# Fitting a helical minibinder to a MarR-type protein

How do you hold a surface built mostly from leucine, alanine, valine and phenylalanine, with charged side chains scattered around it? Burying nonpolar surface pays only if the shapes match, and any polar group buried along the way needs a partner to replace the water it loses. That was the problem posed by this site on an HTH marR-type domain-containing protein from Erythrobacter.

Target sequence: MRYFRQTHPGNACFRNDTIVNDLRCFKQFAGAIASTLELPCSLRPEVSILLELFEAEKTGTRLTVSMLGLLDGIAPTTTLRYIELLENYGALMRIPHESDNRMRYVELTPEAKKALEQAIASLVSASSTSFKQTA

Starting binder: QNAAILEGASREELAELARGLSGVHLRYYRLLAELAEGNPRRRRRNEAVLERNRELLERAQRYYRAFRAFRDGDEAAFRRIMAE

Modelled complex:
């Protein structure tokens, strides 16, 4: 029987942990390729924003516009333009903070969440059916 | 974590993976087109980009296979995929 190297406490939320681990591995893969090729960034800004929001939702974290403005390789003014673009596409919503009107949360729409789940499944599975027909 | 697998890859192999990532990004653009129902002009633009670049979607399949080999630490599978 194979022994785990890390001493894990066990994965009570196994499905969410698997998706989050795969996303982190995907970002690592793209980043290592970009670093080796000396490229300025590993992913397009709009994709980075969508994946950060997806990971945040899966880990129970809420992100603000300001927090997304801190993404590596993306200037804050560029981030704001893509947030506006993605909101206009119906992929995300900006939600006022209940106690501080200067803060805006950014969250995926239900439609974008569902579509991203399907897109990520095709990334991690050898024969995902959800995007095979639309590709 | 599994960065050692990439150490054996040539720059040409890595450049091919980088081109396949463009196809992965095109799948996310297709998602955006589907979500732009409230803005028909933007939807049409995004769909046109996807249609002009349909060939890149096949390159995305090689990227997905290479990524999964990397994720799984399967260096032999990774090198086989890169040799295709």
């Amino acid at each position: 029987m194979r022994y785990f190297r890390q001493t894990h406490p066990g994965n009570a939320c196994f499905r969410n942990d698997t998706i989050v681990n795969d996303l982190r591995c995907f970002k690592q893969f793209a980043g290592a390729i970009a670093s080796t090729l000396e490229l300025p960034c590993s992913l397009r800004p709009e994709v980075s924003i969508l994946l950060e929001l997806f990971e945040a939702e899966k880990t129970g974290t809420r992100l603000t516009v300001s927090m997304l403005g801190l993404l590596d390789g993306i200037a804050p003014t560029t981030t704001l333009r893509y947030i506006e673009l993605l909101e206009n596409y119906g992929a995300l919503m900006r939600i006022p903070h209940e106690s501080d009107n200067r803060m805006r949360y950014v969250e995926l729409t239900p439609e974008a969440k569902k579509a991203l789940e399907q897109a990520i499944a095709s990334l991690v599975s050898a024969s995902s059916t959800s995007f095979k027909q639309t590709a | 974590q599994n960065a050692a697998i990439l150490e054996g890859a040539s720059r040409e192999e890595l450049a091919e993976l980088a081109r396949g990532l463009s196809g992965v990004h095109l799948r996310y653009y297709r998602l955006l087109a589907e979500l732009a129902e409230g803005n028909p002009r933007r939807r049409r633009r995004n769909e046109a980009v996807l249609e002009r670049n349909r060939e890149l979607l096949e390159r995305a399949q090689r990227y997905y296979r290479a990524f999964r080999a990397f994720r799984d630490g399967d260096e032999a599978a990774f090198r086989r995929i890169m040799a295709e």

The binder had 84 residues in four helices, with helices 2 and 3 supplying most of the contacts. Each variant was built on the best design so far, the incumbent, and compared with it. All structures and outcomes here were computed rather than measured, and real binding may differ.

## 1. R42N/F70I

Under R42N/F70I, predicted affinity dropped sharply. Both positions lay in the binder's helix 3, where R42 had no lasting target contact and F70 rested against the target's C25, Q28 and F29. The variant could not be placed reliably on the target. Losing the aromatic ring was a plausible cause, though neither change was tested alone.

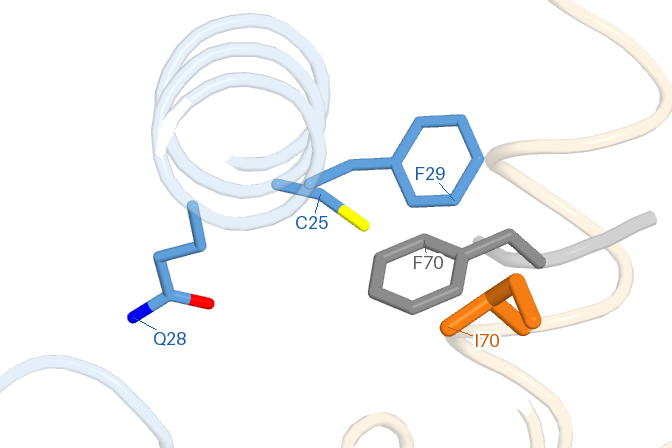
F70I beside the target's C25, Q28 and F29, with the old side chain gray, the new one orange and target residues blue. Throughout, dashed lines are the polar contacts of just the one model drawn; the description keeps to bonds found in a majority of the models.

## 2. Q1H/Y64F

With Q1H/Y64F, modelled affinity held about steady. The binder's first residue made no consistent contact in either form. In helix 3, F64 met the target's L123 just as Y64 had, suggesting that the hydroxyl added little. The starting design remained the incumbent.

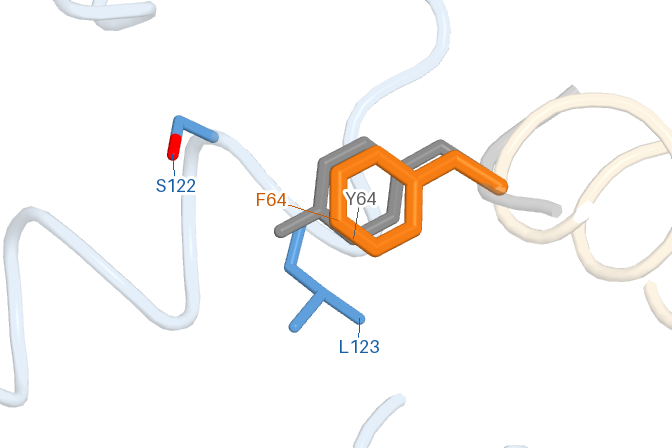
Y64F with the target's S122 and L123.

## 3. H25F/Y29F

The binder bearing H25F/Y29F was predicted to engage the target more tightly than the incumbent. In helix 2, H25 had touched the target's L43, R44 and V47, while Y29 had hydrogen-bonded to its R44 and E46.

The binder settled into a new position, with its F25 against the target's V47, L51 and L116, and its F29 against A112, A115 and L116. Burying two nonpolar rings among aliphatic side chains probably outweighed the lost hydrogen bonds. Both changes were carried forward.

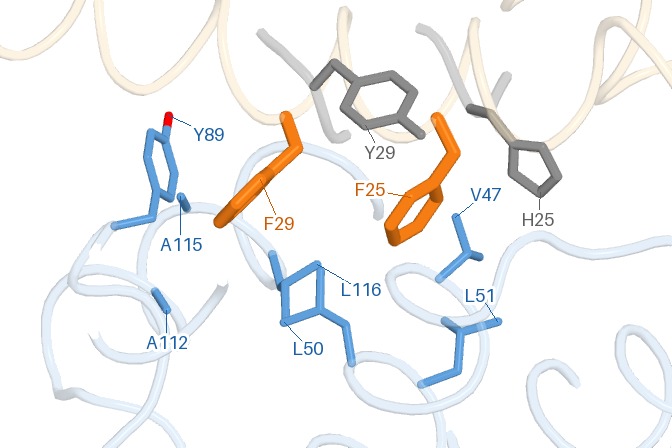
H25F/Y29F among the target's V47, L50, L51, Y89, A112, A115 and L116.

## 4. A66M/R71K

Under A66M/R71K, both in helix 3, expected affinity stayed roughly level. Methionine only grazed the target's F29, as alanine had. Lysine preserved arginine's salt bridge to the target's D22 and its contact with C25, so either cation appeared to serve. Neither change was kept.

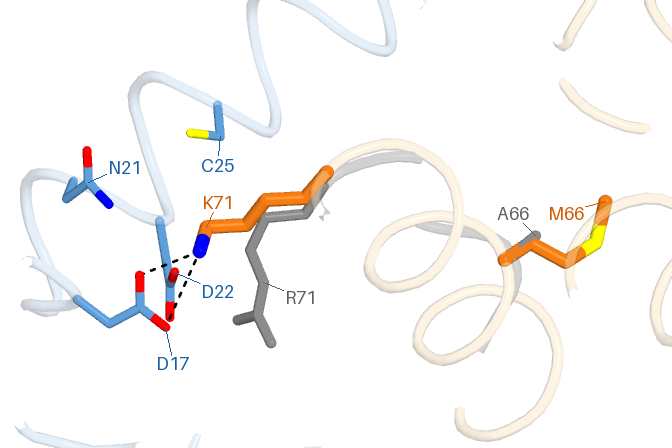
A66M/R71K near the target's D17, N21, D22 and C25.

## 5. L26F/F70M

When the binder took on L26F/F70M, its predicted affinity fell steeply. In helix 2, L26 had lain against the target's E46 and V47, whereas the larger ring met E46 and Y89. Methionine kept none of F70's contacts with the target's C25, Q28, F29 and A32. The binder moved, and either substitution could have spoiled the fit.

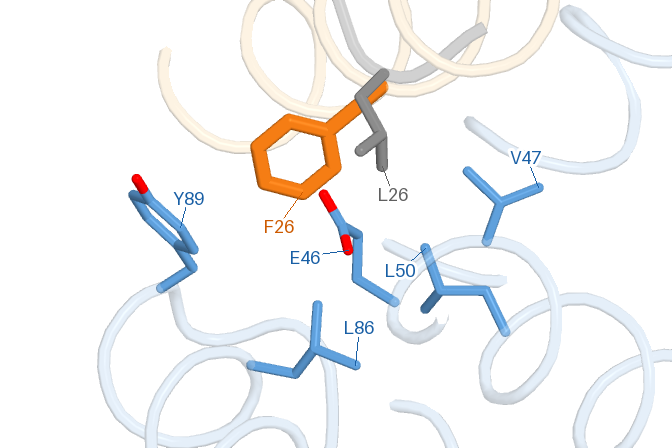
L26F with the target's E46, V47, L50, L86 and Y89.

## 6. A18G/F78L

The binder bearing A18G/F78L was modelled as binding far less tightly than the incumbent. In helix 2, A18 had brushed the target's I33, L37 and S42, and glycine no longer reached L37. In helix 4, leucine lost F78's contact with the target's F29, and the binder shifted. Glycine tends to loosen helices, so both changes had a plausible cost.

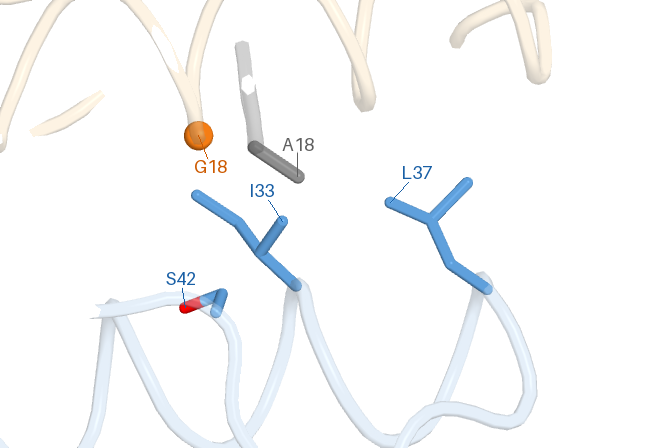
A18G near the target's I33, L37 and S42.

## 7. L17R/L32H

Under L17R/L32H, computed affinity went down a long way. Both leucines belonged to helix 2, with L17 against the target's F29 and I33, and L32 against its Q118 and A119. No dependable arrangement of the complex emerged. Putting charged or polar groups on these largely nonpolar patches likely made them costly to bury.

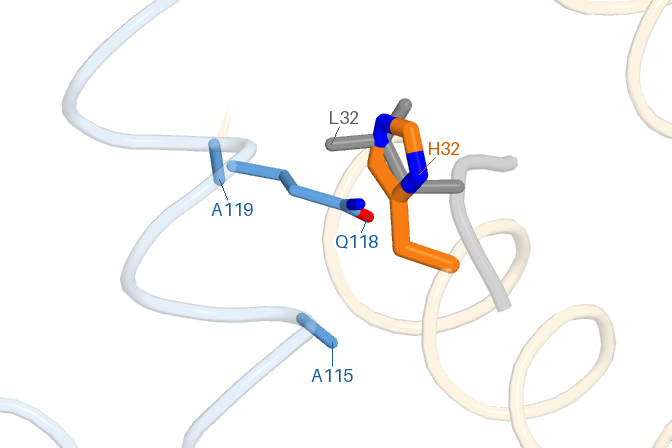
L32H beside the target's A115, Q118 and A119.

## 8. L6A/L17M

Introducing L6A/L17M greatly lowered predicted affinity. The binder's L6, in helix 1, had covered the target's F29, A32 and I33, sharing F29 and I33 with the binder's L17. Again, the binding geometry was uncertain. Alanine is much shorter than leucine and methionine more flexible, so the pair may have left this patch poorly filled.

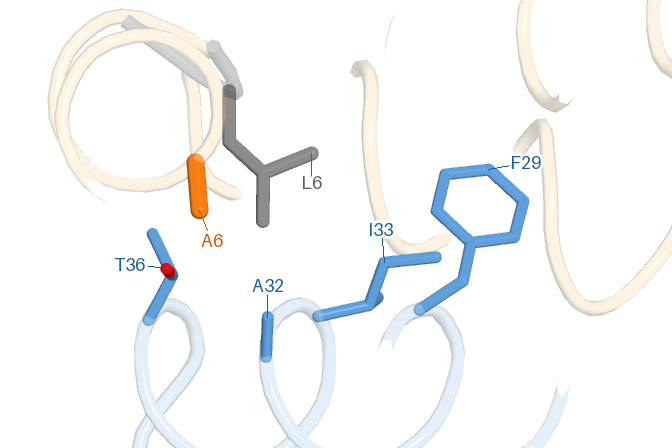
L6A, with the variant overlaid on the earlier design's pose, near the target's F29, A32, I33 and T36.

## 9. L26I/F70I

The binder bearing L26I/F70I was expected to hold the target far more weakly than the incumbent. Its I26 still met the target's E46 and V47 and added R44, but its I70 lost the ring's contacts as the binder repositioned. Like methionine, isoleucine seemed a poor substitute for F70, although a second change always clouded the comparison.

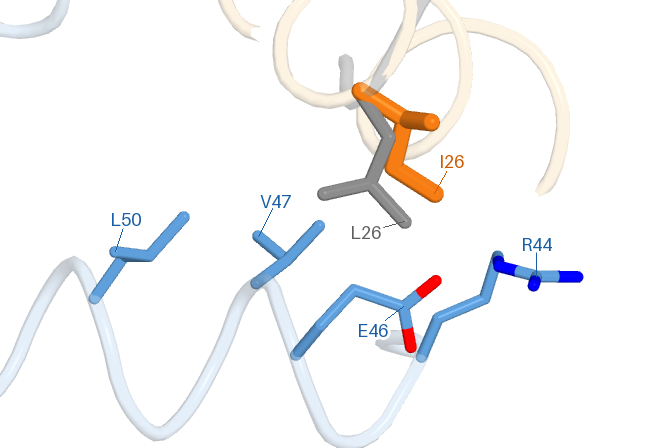
L26I with the target's R44, E46, V47 and L50.

## 10. A36Y/E37R

Under A36Y/E37R, predicted affinity went up. Neither position, at the end of helix 2, had a persistent target contact in the incumbent. Y36 now lay along the target's E111, K114 and A115 and hydrogen-bonded to Q118, while R37 hydrogen-bonded to the backbone of the target's Y89.

Tyrosine suits such a mixed surface, since its ring can cover the hydrocarbon parts of charged side chains while its hydroxyl finds a polar partner. The gain came even though the binder's R71 lost its salt bridge to the target's D22. Both changes joined H25F/Y29F in the new incumbent.

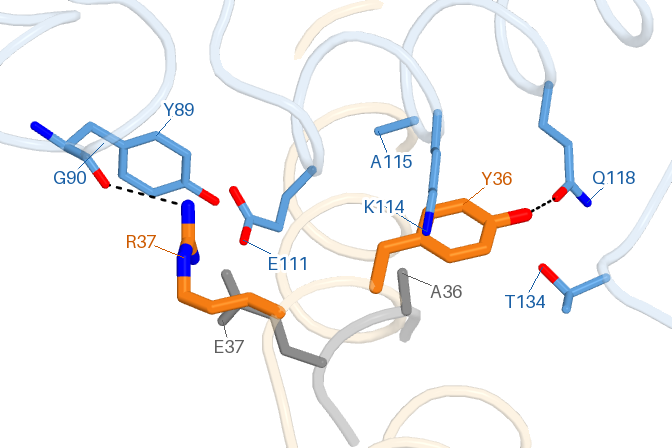
A36Y/E37R, with the old binder overlaid on the new pose, near the target's Y89, E111, K114, A115 and Q118.

## 11. L26A/G38A

With L26A/G38A in place, modelled affinity fell heavily. The binder's L26 had spanned the target's R44, E46 and V47, but alanine no longer reached V47, and the binder moved. Its loop position 38 made no regular contact either way, leaving the shortened leucine as the likelier cause.

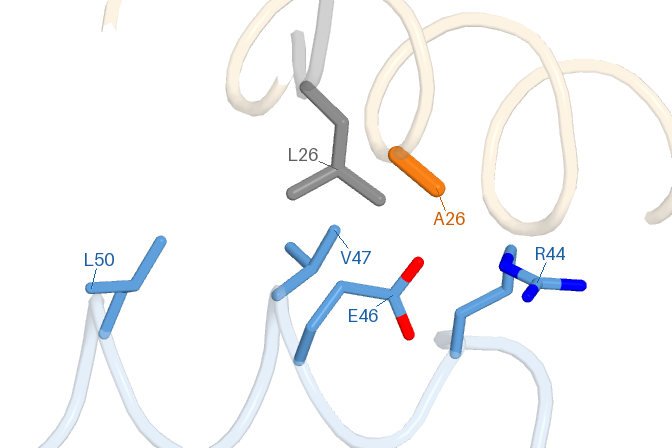
L26A beside the target's R44, E46, V47 and L50.

## 12. L35I/Y63R

The binder bearing L35I/Y63R was predicted to bind much less tightly than the incumbent. Neither L35 in helix 2 nor Y63 in helix 3 had been in sustained contact with the target. Isoleucine added no contact, and arginine only skimmed the target's F29. These contacts did not account for so large a loss.

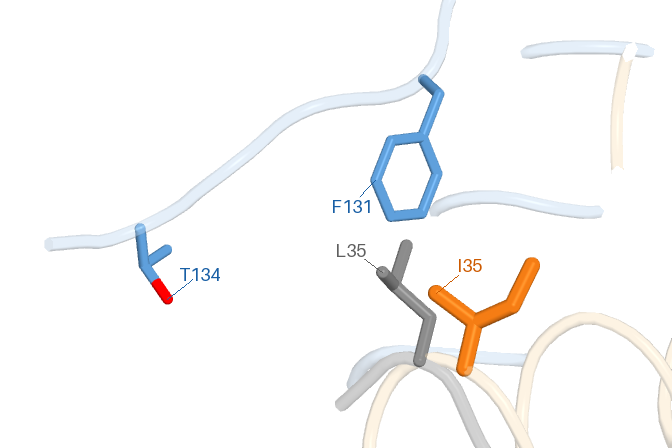
L35I near the target's F131 and T134.

## 13. A15E/G38A

Under A15E/G38A, computed affinity was essentially unchanged. In helix 2, glutamate leaned on the target's L37, which alanine had only brushed, and the binder's position 38 still had no partner. The incumbent stayed, but the apparent tolerance of G38A strengthened the case against L26A in variant 11.

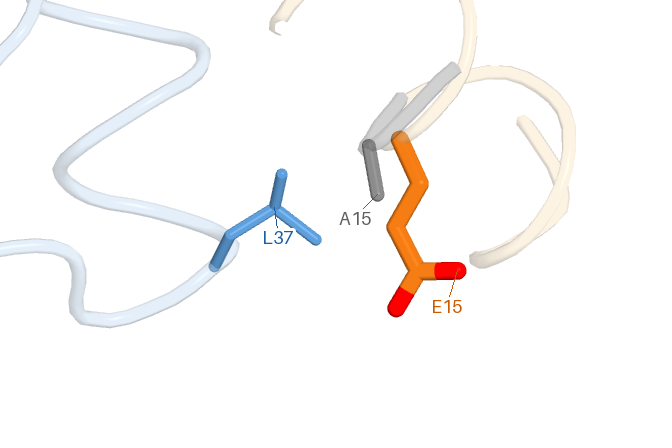
A15E next to the target's L37.

## 14. L26A/L57I

Changing the binder by L26A/L57I cut its predicted affinity severely. Its A26 retained the target's R44 but lost E46 and V47. In helix 3, I57 reached the target's F131, a contact leucine had lacked, but that evidently did not compensate. The binder shifted, and its R11 lost hydrogen bonds to the backbone of the target's T36 and L37.

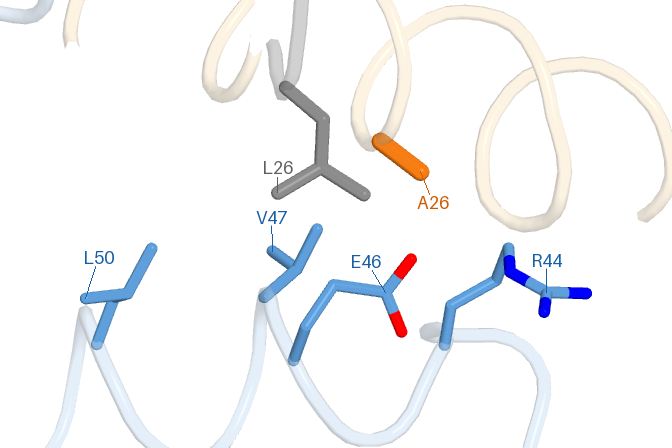
L26A with the target's R44, E46, V47 and L50.

## 15. A15E/Y63R

The binder bearing A15E/Y63R was expected to grip far less tightly than the incumbent. Its E15 again met the target's L37, and its R63 lightly touched the target's F29. Because A15E had been tolerated in variant 13, Y63R was the likely culprit. Perhaps the tyrosine supported the binder's own fold, or a charge was unwelcome beside the target's ring.

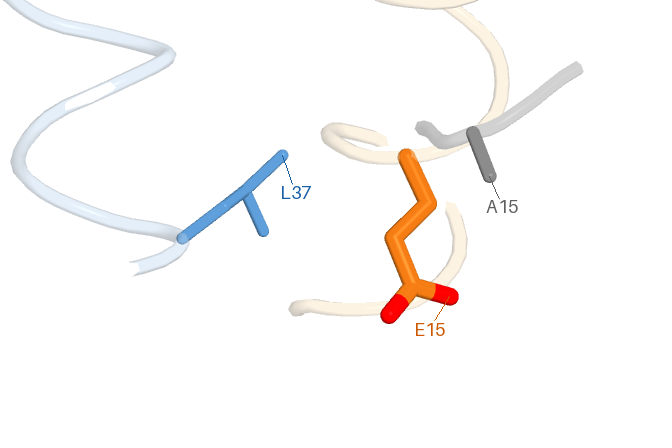
A15E beside the target's L37.

## 16. A15E/L26A

Under A15E/L26A, predicted affinity declined sharply. The binder's E15 touched the target's L37, while its A26 kept only R44, and the binder moved once more. L26A had now accompanied a large loss with three different partners, suggesting that leucine's reach toward the target's V47 helped seat helix 2.

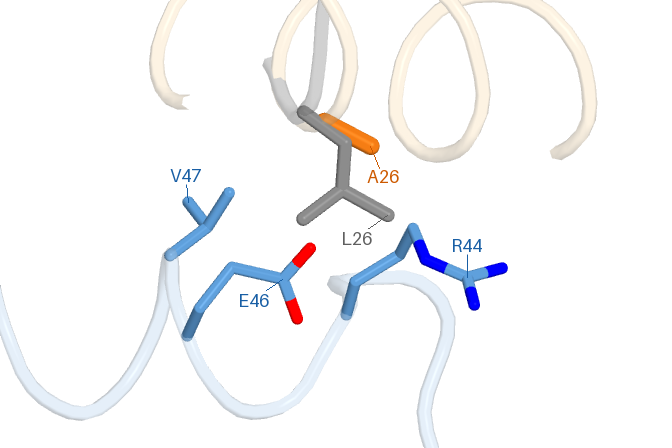
L26A, with the old binder overlaid on the new pose, near the target's R44, E46 and V47.

## 17. F25M/E47R

Once F25M/E47R was introduced, modelled affinity fell a great deal. The binder's F25 had nestled among the target's V47, L51, L116 and I120, but methionine made only glancing contact with V47 and L51. Position 47 in the binder's helix 3 had no stable target contact with either charge, so an underfilled pocket was the simpler explanation.

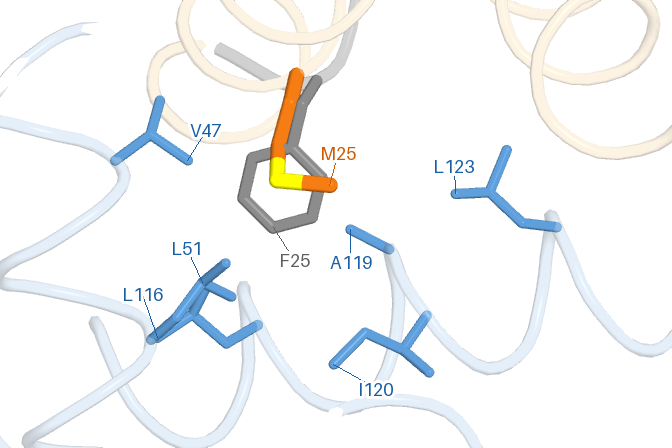
F25M among the target's V47, L51, L116, A119, I120 and L123.

## 18. R54A/R68Y

The binder bearing R54A/R68Y, both in helix 3, was predicted to bind about as tightly as the incumbent. Its R54 had lacked a partner, and alanine just grazed the target's T134. Y68 preserved arginine's hydrogen bond to the backbone of the target's L123 and lost the one to S127, while lying against L123, A126 and S127. The trade looked even, and neither change was kept.

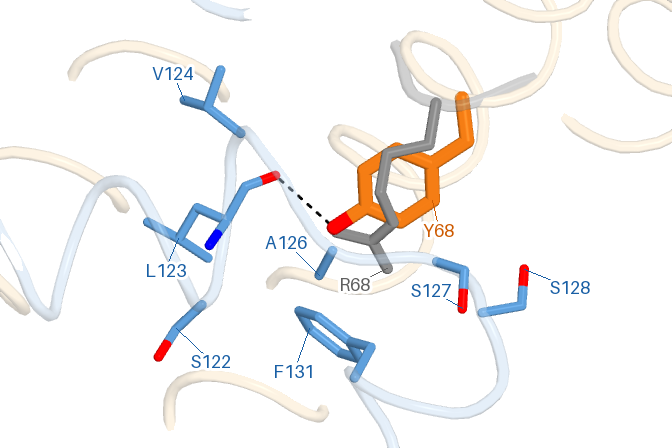
R54A/R68Y's tyrosine substitution beside the target's L123, A126, S127 and S128.

## 19. L21A/Y64N

Under L21A/Y64N, expected affinity went down. In helix 2, alanine gave up L21's contacts with the target's F26 and F29. In helix 3, asparagine kept Y64's contact with the target's L123 but lost F26, and the binder shifted. Both changes withdrew nonpolar surface from the same aromatic patch, which probably explained the decline.

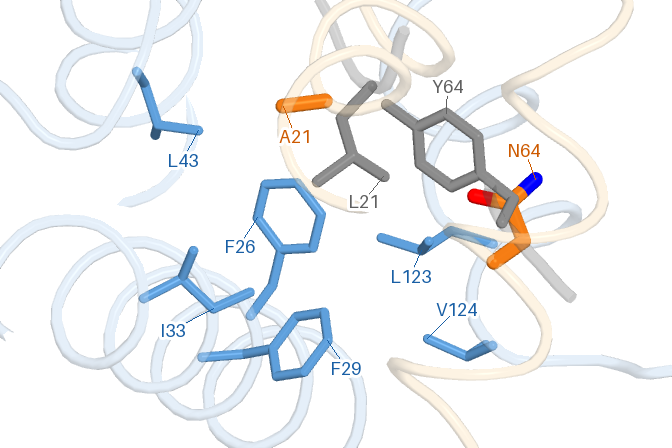
L21A/Y64N near the target's F26, F29, I33 and L123.

## What this target wants

The best design was variant 10, carrying H25F/Y29F/A36Y/E37R. It was predicted to bind more tightly than the starting design, through a confidently modelled interface.

Final binder: QNAAILEGASREELAELARGLSGVFLRYFRLLAELYRGNPRRRRRNEAVLERNRELLERAQRYYRAFRAFRDGDEAAFRRIMAE

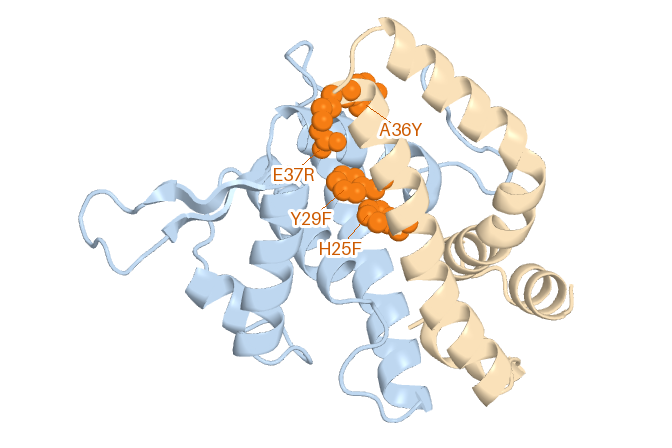
The final complex, with the target pale blue, the binder pale orange and side chains that differ from the start shown as orange spheres.

The predictions favored large nonpolar rings at the center of helix 2: the binder's F25 among the target's V47, L51, L116 and I120, and its F29 among L50, A91, A112, A115 and L116. Nearby, they favored leucine at binder position 26. At the end of that helix, they preferred side chains combining reach with hydrogen bonding, with Y36 reaching the target's Q118 and R37 the backbone of its Y89.

They also favored keeping the patch around the target's F26, F29 and I33 covered by the binder's L6, L17, L21, Y64, F67, F70 and F78. Binder positions 15, 38, 68 and 71 appeared more forgiving, as did the hydroxyl of Y64.

Since changes came in pairs, individual roles remained inferences. With that caveat, the predictions argued against shrinking the binder's contacting leucines, swapping its F25, F70 or F78 for aliphatic side chains, putting arginine in place of its Y63, or bringing polar groups onto the target's nonpolar patches.